Q: What are the two sequences?

A: The target is a putative 2-succinyl-6-hydroxy-2,4-cyclohexadiene-1-carboxylate synthase from Shewanella: MLAYRSEGDRSKPVLVLLHGFLGDKHDWQAVLARLSRHFHCIALDLPGHGDSPALEGDPHSPGFNRVVAQILSTLDKLKVSRFHLLGYSLGGRIALHLADQAQERLLSIHLESCHPGLVSDDERNLRLEQDAAWQQKLLSLPITDFLSLWYQQGVFASLNDEQRHKLIQARSHNRPAALASIYLPTSLGHQADLSSQTEQSTLNWHYYVGLQDDKFLALAKAWQAKQKISLYRVPGAGHNVHLAQPEAFCDLLIAQLRTQA

The starting design, a 90-residue minibinder, is: SSDEEDDEEDDAFAQIAARLGLSYTFIASILKLYSAVRKGMPKGSPEFKRIARAGNRAAAELRRRVRASDDISPDDMAVLRRVFRALAQQ

Here is the predicted structure of the unmutated complex.
């Protein structure tokens, strides 16, 4: 059973929140006070994160199906049959797989700064090589040295030095072996191209991206040109929109959640 | 130009490229290069060179599709020409 944080009136519609790599259920702290006024919020710890157990199985084989199964098993034990789903980054890519496997469980889907899938095997193979190298660093370096390298990546260019230092400190309690159980199995290189699943979906697809996140802004615009998604562009935010602009993020999310039947 | 004008141009371009069958990852690569050019990213930087390599590969594929098409409107062609012209200037 995955660990979780529950807030809000249990009689209200359920909103499930999935954090990104290195995160946990407390990453949603800045938004939960407002969201829980309208929804029964369930913020999960993904496998290998927070208080959740490591992902079981072969760490060199694809793990998305195993992660989705653990999420659904946890929600079944909580007697949650249907829910709104919000996923950030890795959590968004997991949300895409959940929608692909169990769309009937979803009331709506909300994606923050996530990649819907590489389109070629060459790109997927290159990504697997890159993620294997990151996994080696994760297992061989002190956690704070790993985090220092991790947050220097271009996707985090909008962070200043103080913000970066605070994240490193906040993430220093992560368990490297537990993280490694999920990191490579949920590599973008193991992910199919899920960008066209909206064609057969009866759901409304909502995507949230920061204007300072050049890569994911370009990706979101391109995805919207090919597929029916609603795109919300958030000024003053980089890759982590709910952290950078929690009030604007809540305004958008609550507005879309309230328009669902 | 303003962020709103850039978004409108990007959206117009992306719609045209999508109608011509370009993959969304190629569309994204071109948009990222176009954004880097608009922002004046240093052309000698390793970051710009990576962005330009991916964007120019995608642009070459789009140019092939444009040449093969016989139903691109004058307004759509004007959008394509502006983007291609900007990419060619690095």
């Amino acid at each position: 059973m995955l660990a979780y944080r529950s807030e809000g009136d249990r009689s209200k519609p359920v909103l499930v929140l999935l954090h990104g790599f290195l995160g946990d259920k407390h990453d949603w702290q800045a938004v939960l006070a407002r969201l829980s006024r309208h929804f029964h919020c369930i913020a999960l710890d993904l496998p290998g994160h927070g208080d959740s157990p490591a992902l079981e199985g072969d760490p060199h084989s694809p793990g998305f199906n195993r992660v989705v199964a653990q999420i659904l098993s946890t929600l079944d034990k909580l007697k949650v049959s249907r829910f709104h789903l919000l996923g950030y980054s890795l959590g968004g890519r997991i949300a895409l797989h959940l929608a692909d496997q169990a769309q009937e469980r979803l009331l709506s889907i909300h994606l923050e700064s996530c990649h819907p899938g590489l389109v070629s095997d060459d790109e997927r193979n290159l990504r697997l090589e890159q993620d294997a190298a990151w996994q080696q660093k994760l297992l061989s370096l002190p956690i704070t040295d790993f985090l220092s390298l991790w947050y220097q990546q271009g996707v985090f260019a909008s962070l200043n030095d103080e913000q970066r230092h605070k994240l490193i400190q906040a993430r220093s309690h992560n368990r490297p072996a537990a993280l490694a159980s999920i990191y490579l199995p949920t590599s973008l290189g193991h992910q199919a191209d899920l960008s066209s699943q909206t064609e057969q979906s009866t759901l409304n697809w909502h995507y949230y991206v920061g204007l300072q996140d050049d890569k994911f802004l370009a990706l979101a615009k391109a995805w919207q040109a090919k597929q029916k998604i609603s795109l919300y562009r958030v000024p003053g935010a980089g890759h982590n929109v709910h952290l950078a602009q929690p009030e604007a993020f809540c305004d958008l999310l609550i507005a879309q959640l309230r328009t669902q039947a | 130009s303003s962020d709103e004008e850039d978004d409108e141009e990007d959206d117009a371009f992306a719609q045209i490229a999508a109608r011509l069958g370009l993959s969304y990852t190629f569309i994204a690569s071109i948009l990222k290069l176009y954004s880097a050019v608009r922002k004046g990213m240093p052309k000698g930087s390793p970051e710009f060179k990576r962005i330009a390599r991916a964007g120019n590969r995608a642009a070459a594929e789009l140019r092939r599709r444009v040449r093969a098409s016989d139903d691109i409107s004058p307004d759509d062609m004007a959008v394509l020409r502006r983007v291609f012209r900007a990419l060619a200037q690095q």

Q: What is the site like?

A: It centers on the target's helical stretch from Asp214 to Lys226, flanked by loop residues Pro116 to Val119 and by Arg233 on a strand. The binder meets it mainly with its first two helices. All structures and outcomes here are computed, and none of these binders has been made or tested.

Q: What does glutamate in place of the binder's Tyr24 do?

A: Tyr24, on helix 2, nestles among the target's Pro116, Val119, Ser195, Leu219, Ala222 and Trp223 and hydrogen-bonds to the Gly117 backbone. Predicted binding is much weaker, with no reliable placement of the mutant. This largely nonpolar pocket probably suits a charge poorly.

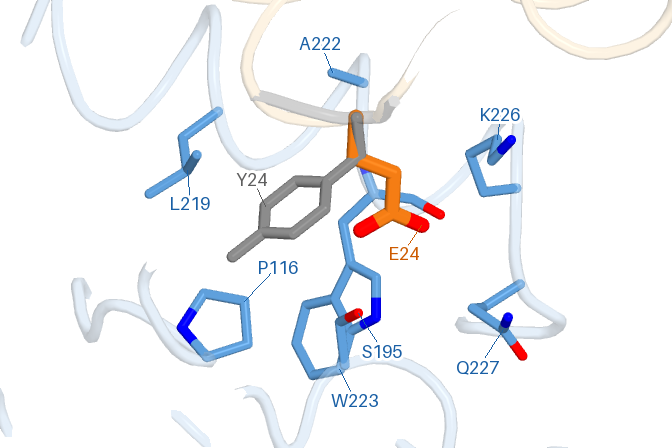
Glutamate (orange) in place of Tyr24 (gray), overlaid on the parent's pose, with target residues including Pro116, Leu219 and Trp223 in blue. These views use one predicted model apiece and draw its polar contacts as dashes; a bond that most other predictions lack is treated as absent in the text.

Q: And serine in place of Tyr24?

A: The same pocket contacts are at stake, and predicted binding is again far weaker. No dependable pose emerges. Serine has a hydroxyl but is presumably too short to fill the pocket or reach Gly117.

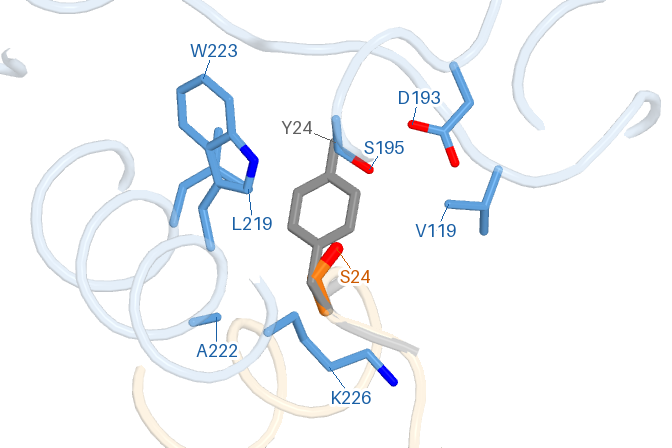
Serine in place of Tyr24, overlaid on the parent's pose near the target's Val119, Leu219 and Trp223.

Q: What about tryptophan in place of Ser23?

A: This binder loop residue only grazes the target's Val119 and Lys226. The mutant's predicted binding is much weaker. Its pose is uncertain, but a bulky ring may not fit beside the pocket.

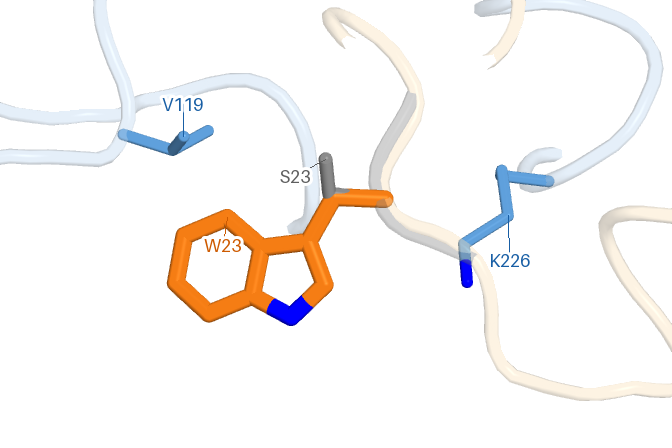
Tryptophan in place of Ser23, overlaid on the parent's pose beside the target's Val119 and Lys226.

Q: Tyrosine in place of Asp11, with arginine in place of Glu47?

A: Asp11, on helix 1, forms a salt bridge with the target's Arg233; Glu47, on helix 3, has no lasting contact. Predicted binding is stronger, and this becomes the parent sequence. Tyr11 just brushes the target's Gln224, Arg47 pairs with Asp214, and Tyr24 gains contact with Lys226. The new salt bridge may help, but neither mutation is examined alone.

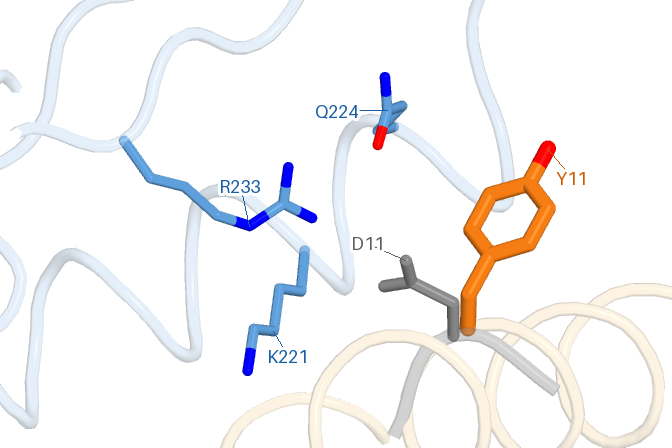
Tyrosine in place of Asp11, with the target's Lys221, Gln224 and Arg233.

Q: Aspartate in place of Ser23, with leucine in place of Ala28?

A: In this parent, Ser23 rests against the target's Val119, and Ala28, on helix 2, against Ala218 and Leu219. The pair gives far weaker predicted binding and no trustworthy pose. Either a charge beside Val119 or crowding at position 28 could be responsible.

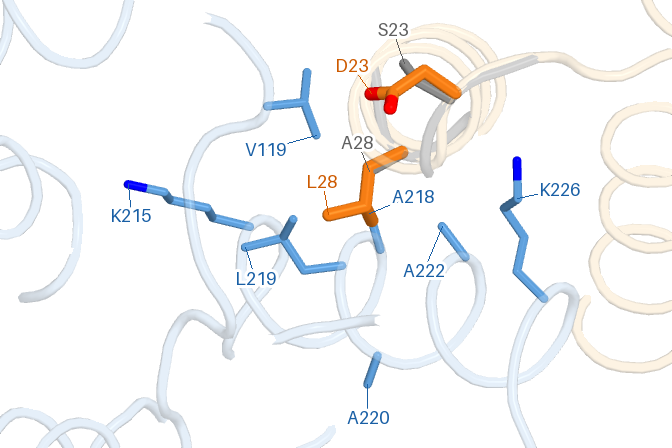
Aspartate and leucine in place of Ser23 and Ala28, overlaid on the parent's pose near the target's Val119, Ala218 and Leu219.

Q: What does glutamate in place of Tyr24 do in this parent?

A: The tyrosine now touches the target's Lys226 as well as its earlier partners. Predicted binding is much weaker here too, without a settled pose. The carried mutations apparently cannot make up for losing the ring.

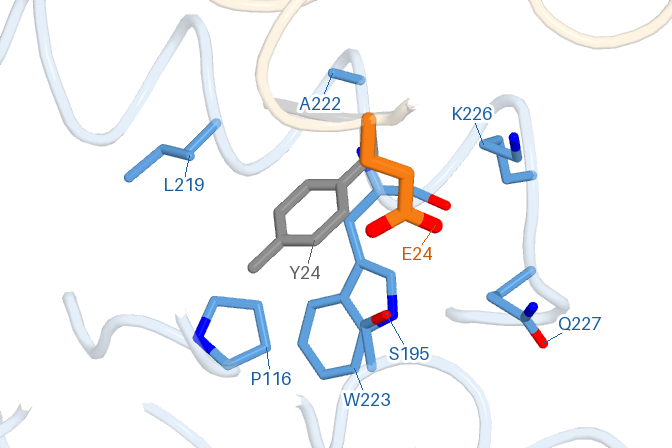
Glutamate in place of Tyr24, overlaid on the parent's pose among the target's Pro116, Trp223 and Lys226.

Q: Tyrosine in place of Asp10?

A: Asp10, on helix 1, lies against the target's Lys221 and forms a salt bridge with it. Much weaker binding is predicted. The mutant cannot be placed reliably, and the lost charge pair is a plausible cause.

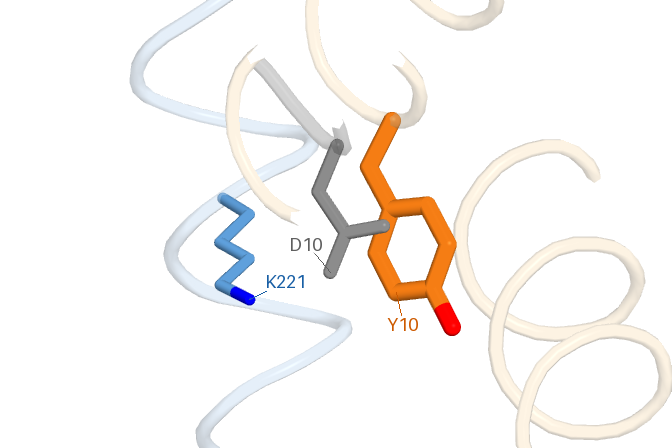
Tyrosine in place of Asp10, with the target's Lys221.

Q: Tyrosine in place of Ile27, with glutamine in place of Ala28?

A: On helix 2, Ile27 contacts the target's Ala222 and Lys226, while Ala28 meets Ala218 and Leu219. Predicted binding comes out far weaker, and the pose is unresolved. Both replacements are larger and more polar, so either might disrupt the close fit.

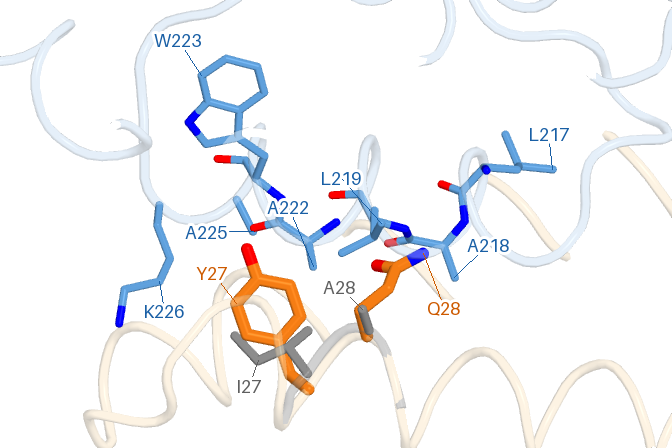
Tyrosine and glutamine in place of Ile27 and Ala28, overlaid on the parent's pose near the target's Ala218, Leu219 and Ala222.

Q: Valine in place of Ala14?

A: Ala14, on helix 1, lightly touches the target's Lys221 and Ala225. With valine, predicted binding is much weaker. There is no dependable pose to inspect, but a branched side chain may crowd the gap or destabilize the binder's helix.

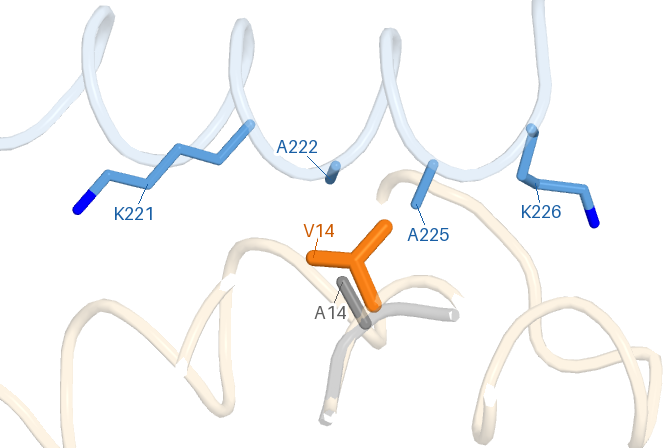
Valine in place of Ala14, overlaid on the parent's pose near the target's Lys221 and Ala225.

Q: Phenylalanine in place of Tyr24?

A: This removes only the hydroxyl from the residue that fills the pocket and bonds to the target's Gly117. Predicted binding is far weaker. The ring keeps most of its neighbors and adds His115, but loses Trp223 and the hydrogen bond. Together with glutamate and serine, this suggests the pocket needs both ring and hydroxyl.

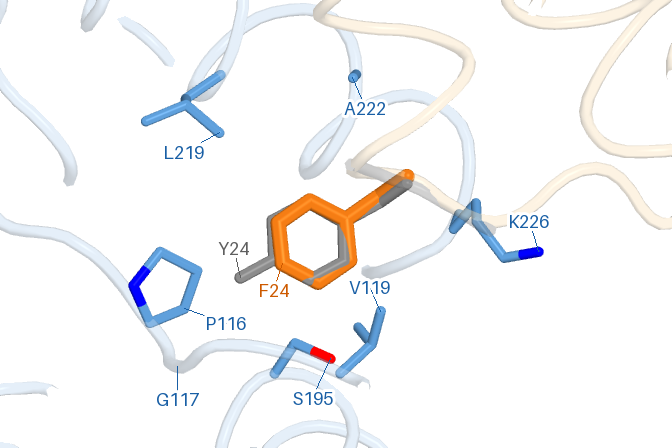
Phenylalanine in place of Tyr24, with the target's Pro116, Gly117, Val119 and Leu219.

Q: Phenylalanine in place of Ile27?

A: The isoleucine sits against the target's Ala222 and Lys226. This mutant has much weaker predicted binding and no reliable pose. Since phenylalanine is also nonpolar, size or shape is the likely problem, as it may be for tyrosine here.

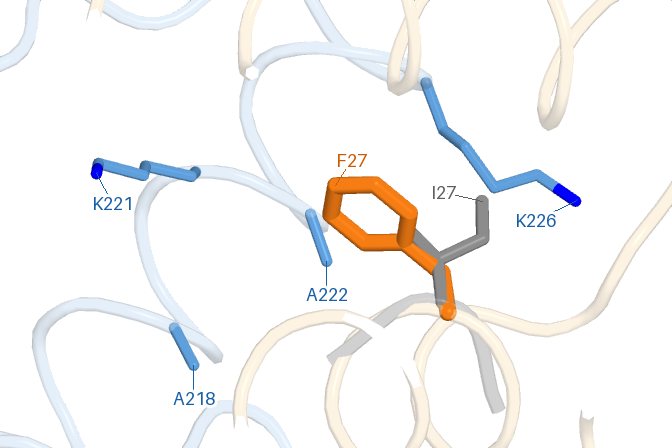
Phenylalanine in place of Ile27, overlaid on the parent's pose near the target's Ala222 and Lys226.

Q: Glutamate in place of Arg67?

A: Arg67, on helix 3, makes no persistent contact with the target. Predicted binding is stronger, so the mutation joins the parent sequence. Glu67 makes no steady contact either, leaving the gain unexplained by the interface.

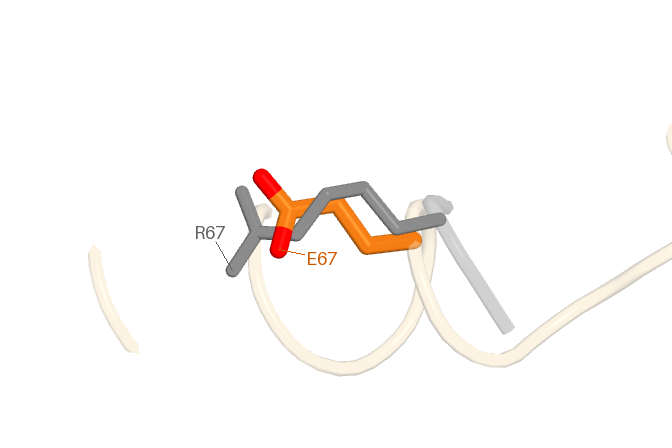
Glutamate in place of Arg67, with no target residue near enough to draw.

Q: Asparagine in place of Thr25?

A: Thr25, on helix 2, leans on the target's Val119. Weaker binding is predicted. Asn25 still touches Val119, but the binder's Ser23 loses that contact and Tyr24 loses Trp223. The more polar side chain may unsettle the packing around the pocket.

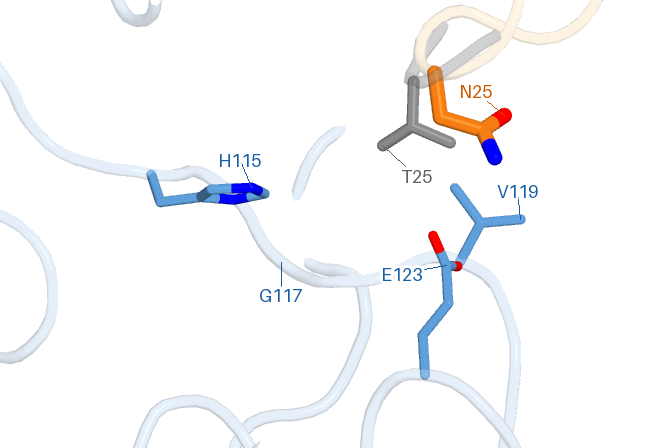
Asparagine in place of Thr25, with the target's His115, Gly117, Val119 and Glu123.

Q: Tyrosine in place of Lys32?

A: Lys32, on helix 2, lies against the target's Lys215. Predicted binding is much stronger, making this the parent sequence. Tyr32 covers both Asp214 and Lys215, probably adding packing while removing repulsion between two lysines. The binder's Leu31 gains contact with Ala218 as Ala28 loses it, and Lys39 now packs against Asp214. Arg47 trades its salt bridge for a hydrogen bond to the target's Gly154 backbone.

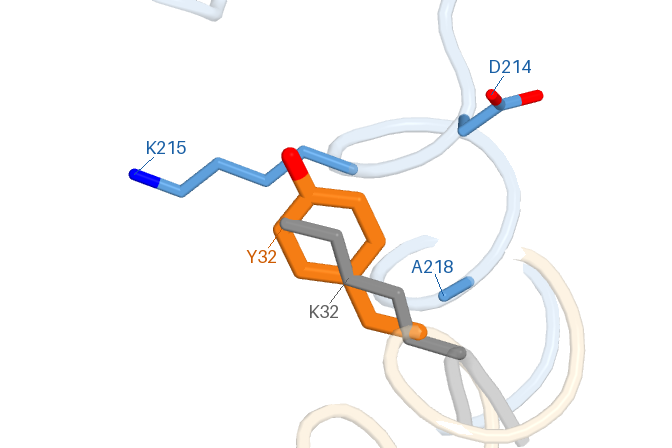
Tyrosine in place of Lys32, with the target's Asp214, Lys215 and Ala218.

Q: Alanine in place of Gln15?

A: Gln15, on helix 1, hydrogen-bonds to the backbone of the target's Ala225. Predicted binding is essentially unchanged, and the parent keeps glutamine. Ala15 only skims Ala225, while the binder's Tyr11 gains contact with Lys221. The hydrogen bond may contribute little, or the new contact may offset its loss.

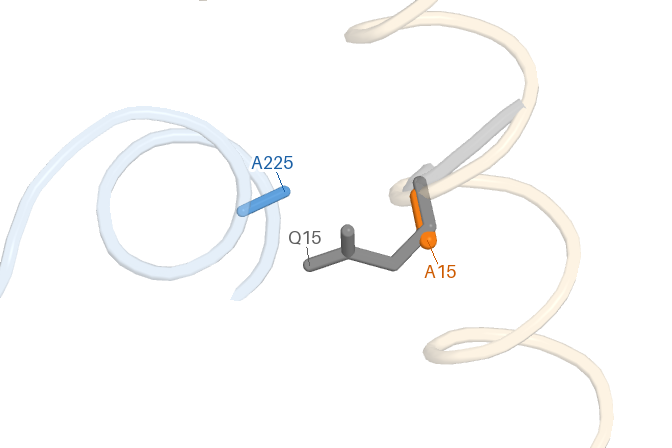
Alanine in place of Gln15, with the target's Ala225.

Q: Which design is best overall?

A: The one carrying Tyr11, Tyr32, Arg47 and Glu67. Its predicted binding is much stronger than the starting design's, and its interface is modelled with confidence: SSDEEDDEEDYAFAQIAARLGLSYTFIASILYLYSAVRKGMPKGSPRFKRIARAGNRAAAELRRRVEASDDISPDDMAVLRRVFRALAQQ

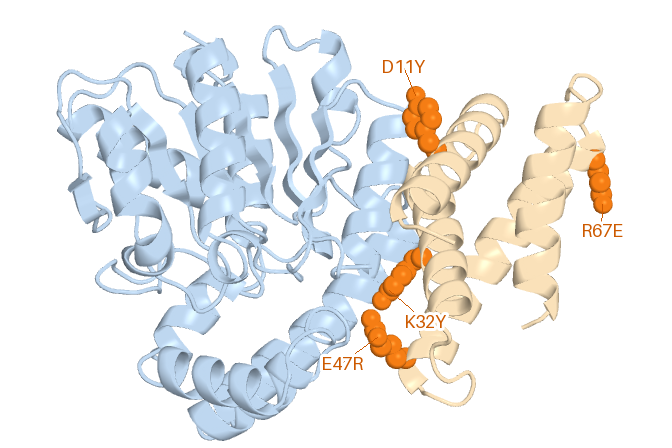
The final complex, with the target pale blue, the binder pale orange and side chains that differ from the start as orange spheres.

Q: What does this target want from a binder?

A: The predictions favor tyrosine at binder position 24, its ring in the pocket and its hydroxyl able to reach the target's Gly117. They also favor tyrosine over lysine at 32, against the target's Asp214 and Lys215, and aspartate at 10, facing Lys221. The binder's Asp7 and Lys39 supply further salt bridges, though neither is varied.

Around these, the predictions favor keeping Ala14, Ser23, Thr25 and Ile27, and avoiding extra bulk at 14, 23 and 27. Ala28 is the cautious choice, since it is only replaced alongside other mutations. Tyr11 and Arg47 are supported only as a pair, Glu67 helps for no visible reason, and position 15 tolerates alanine.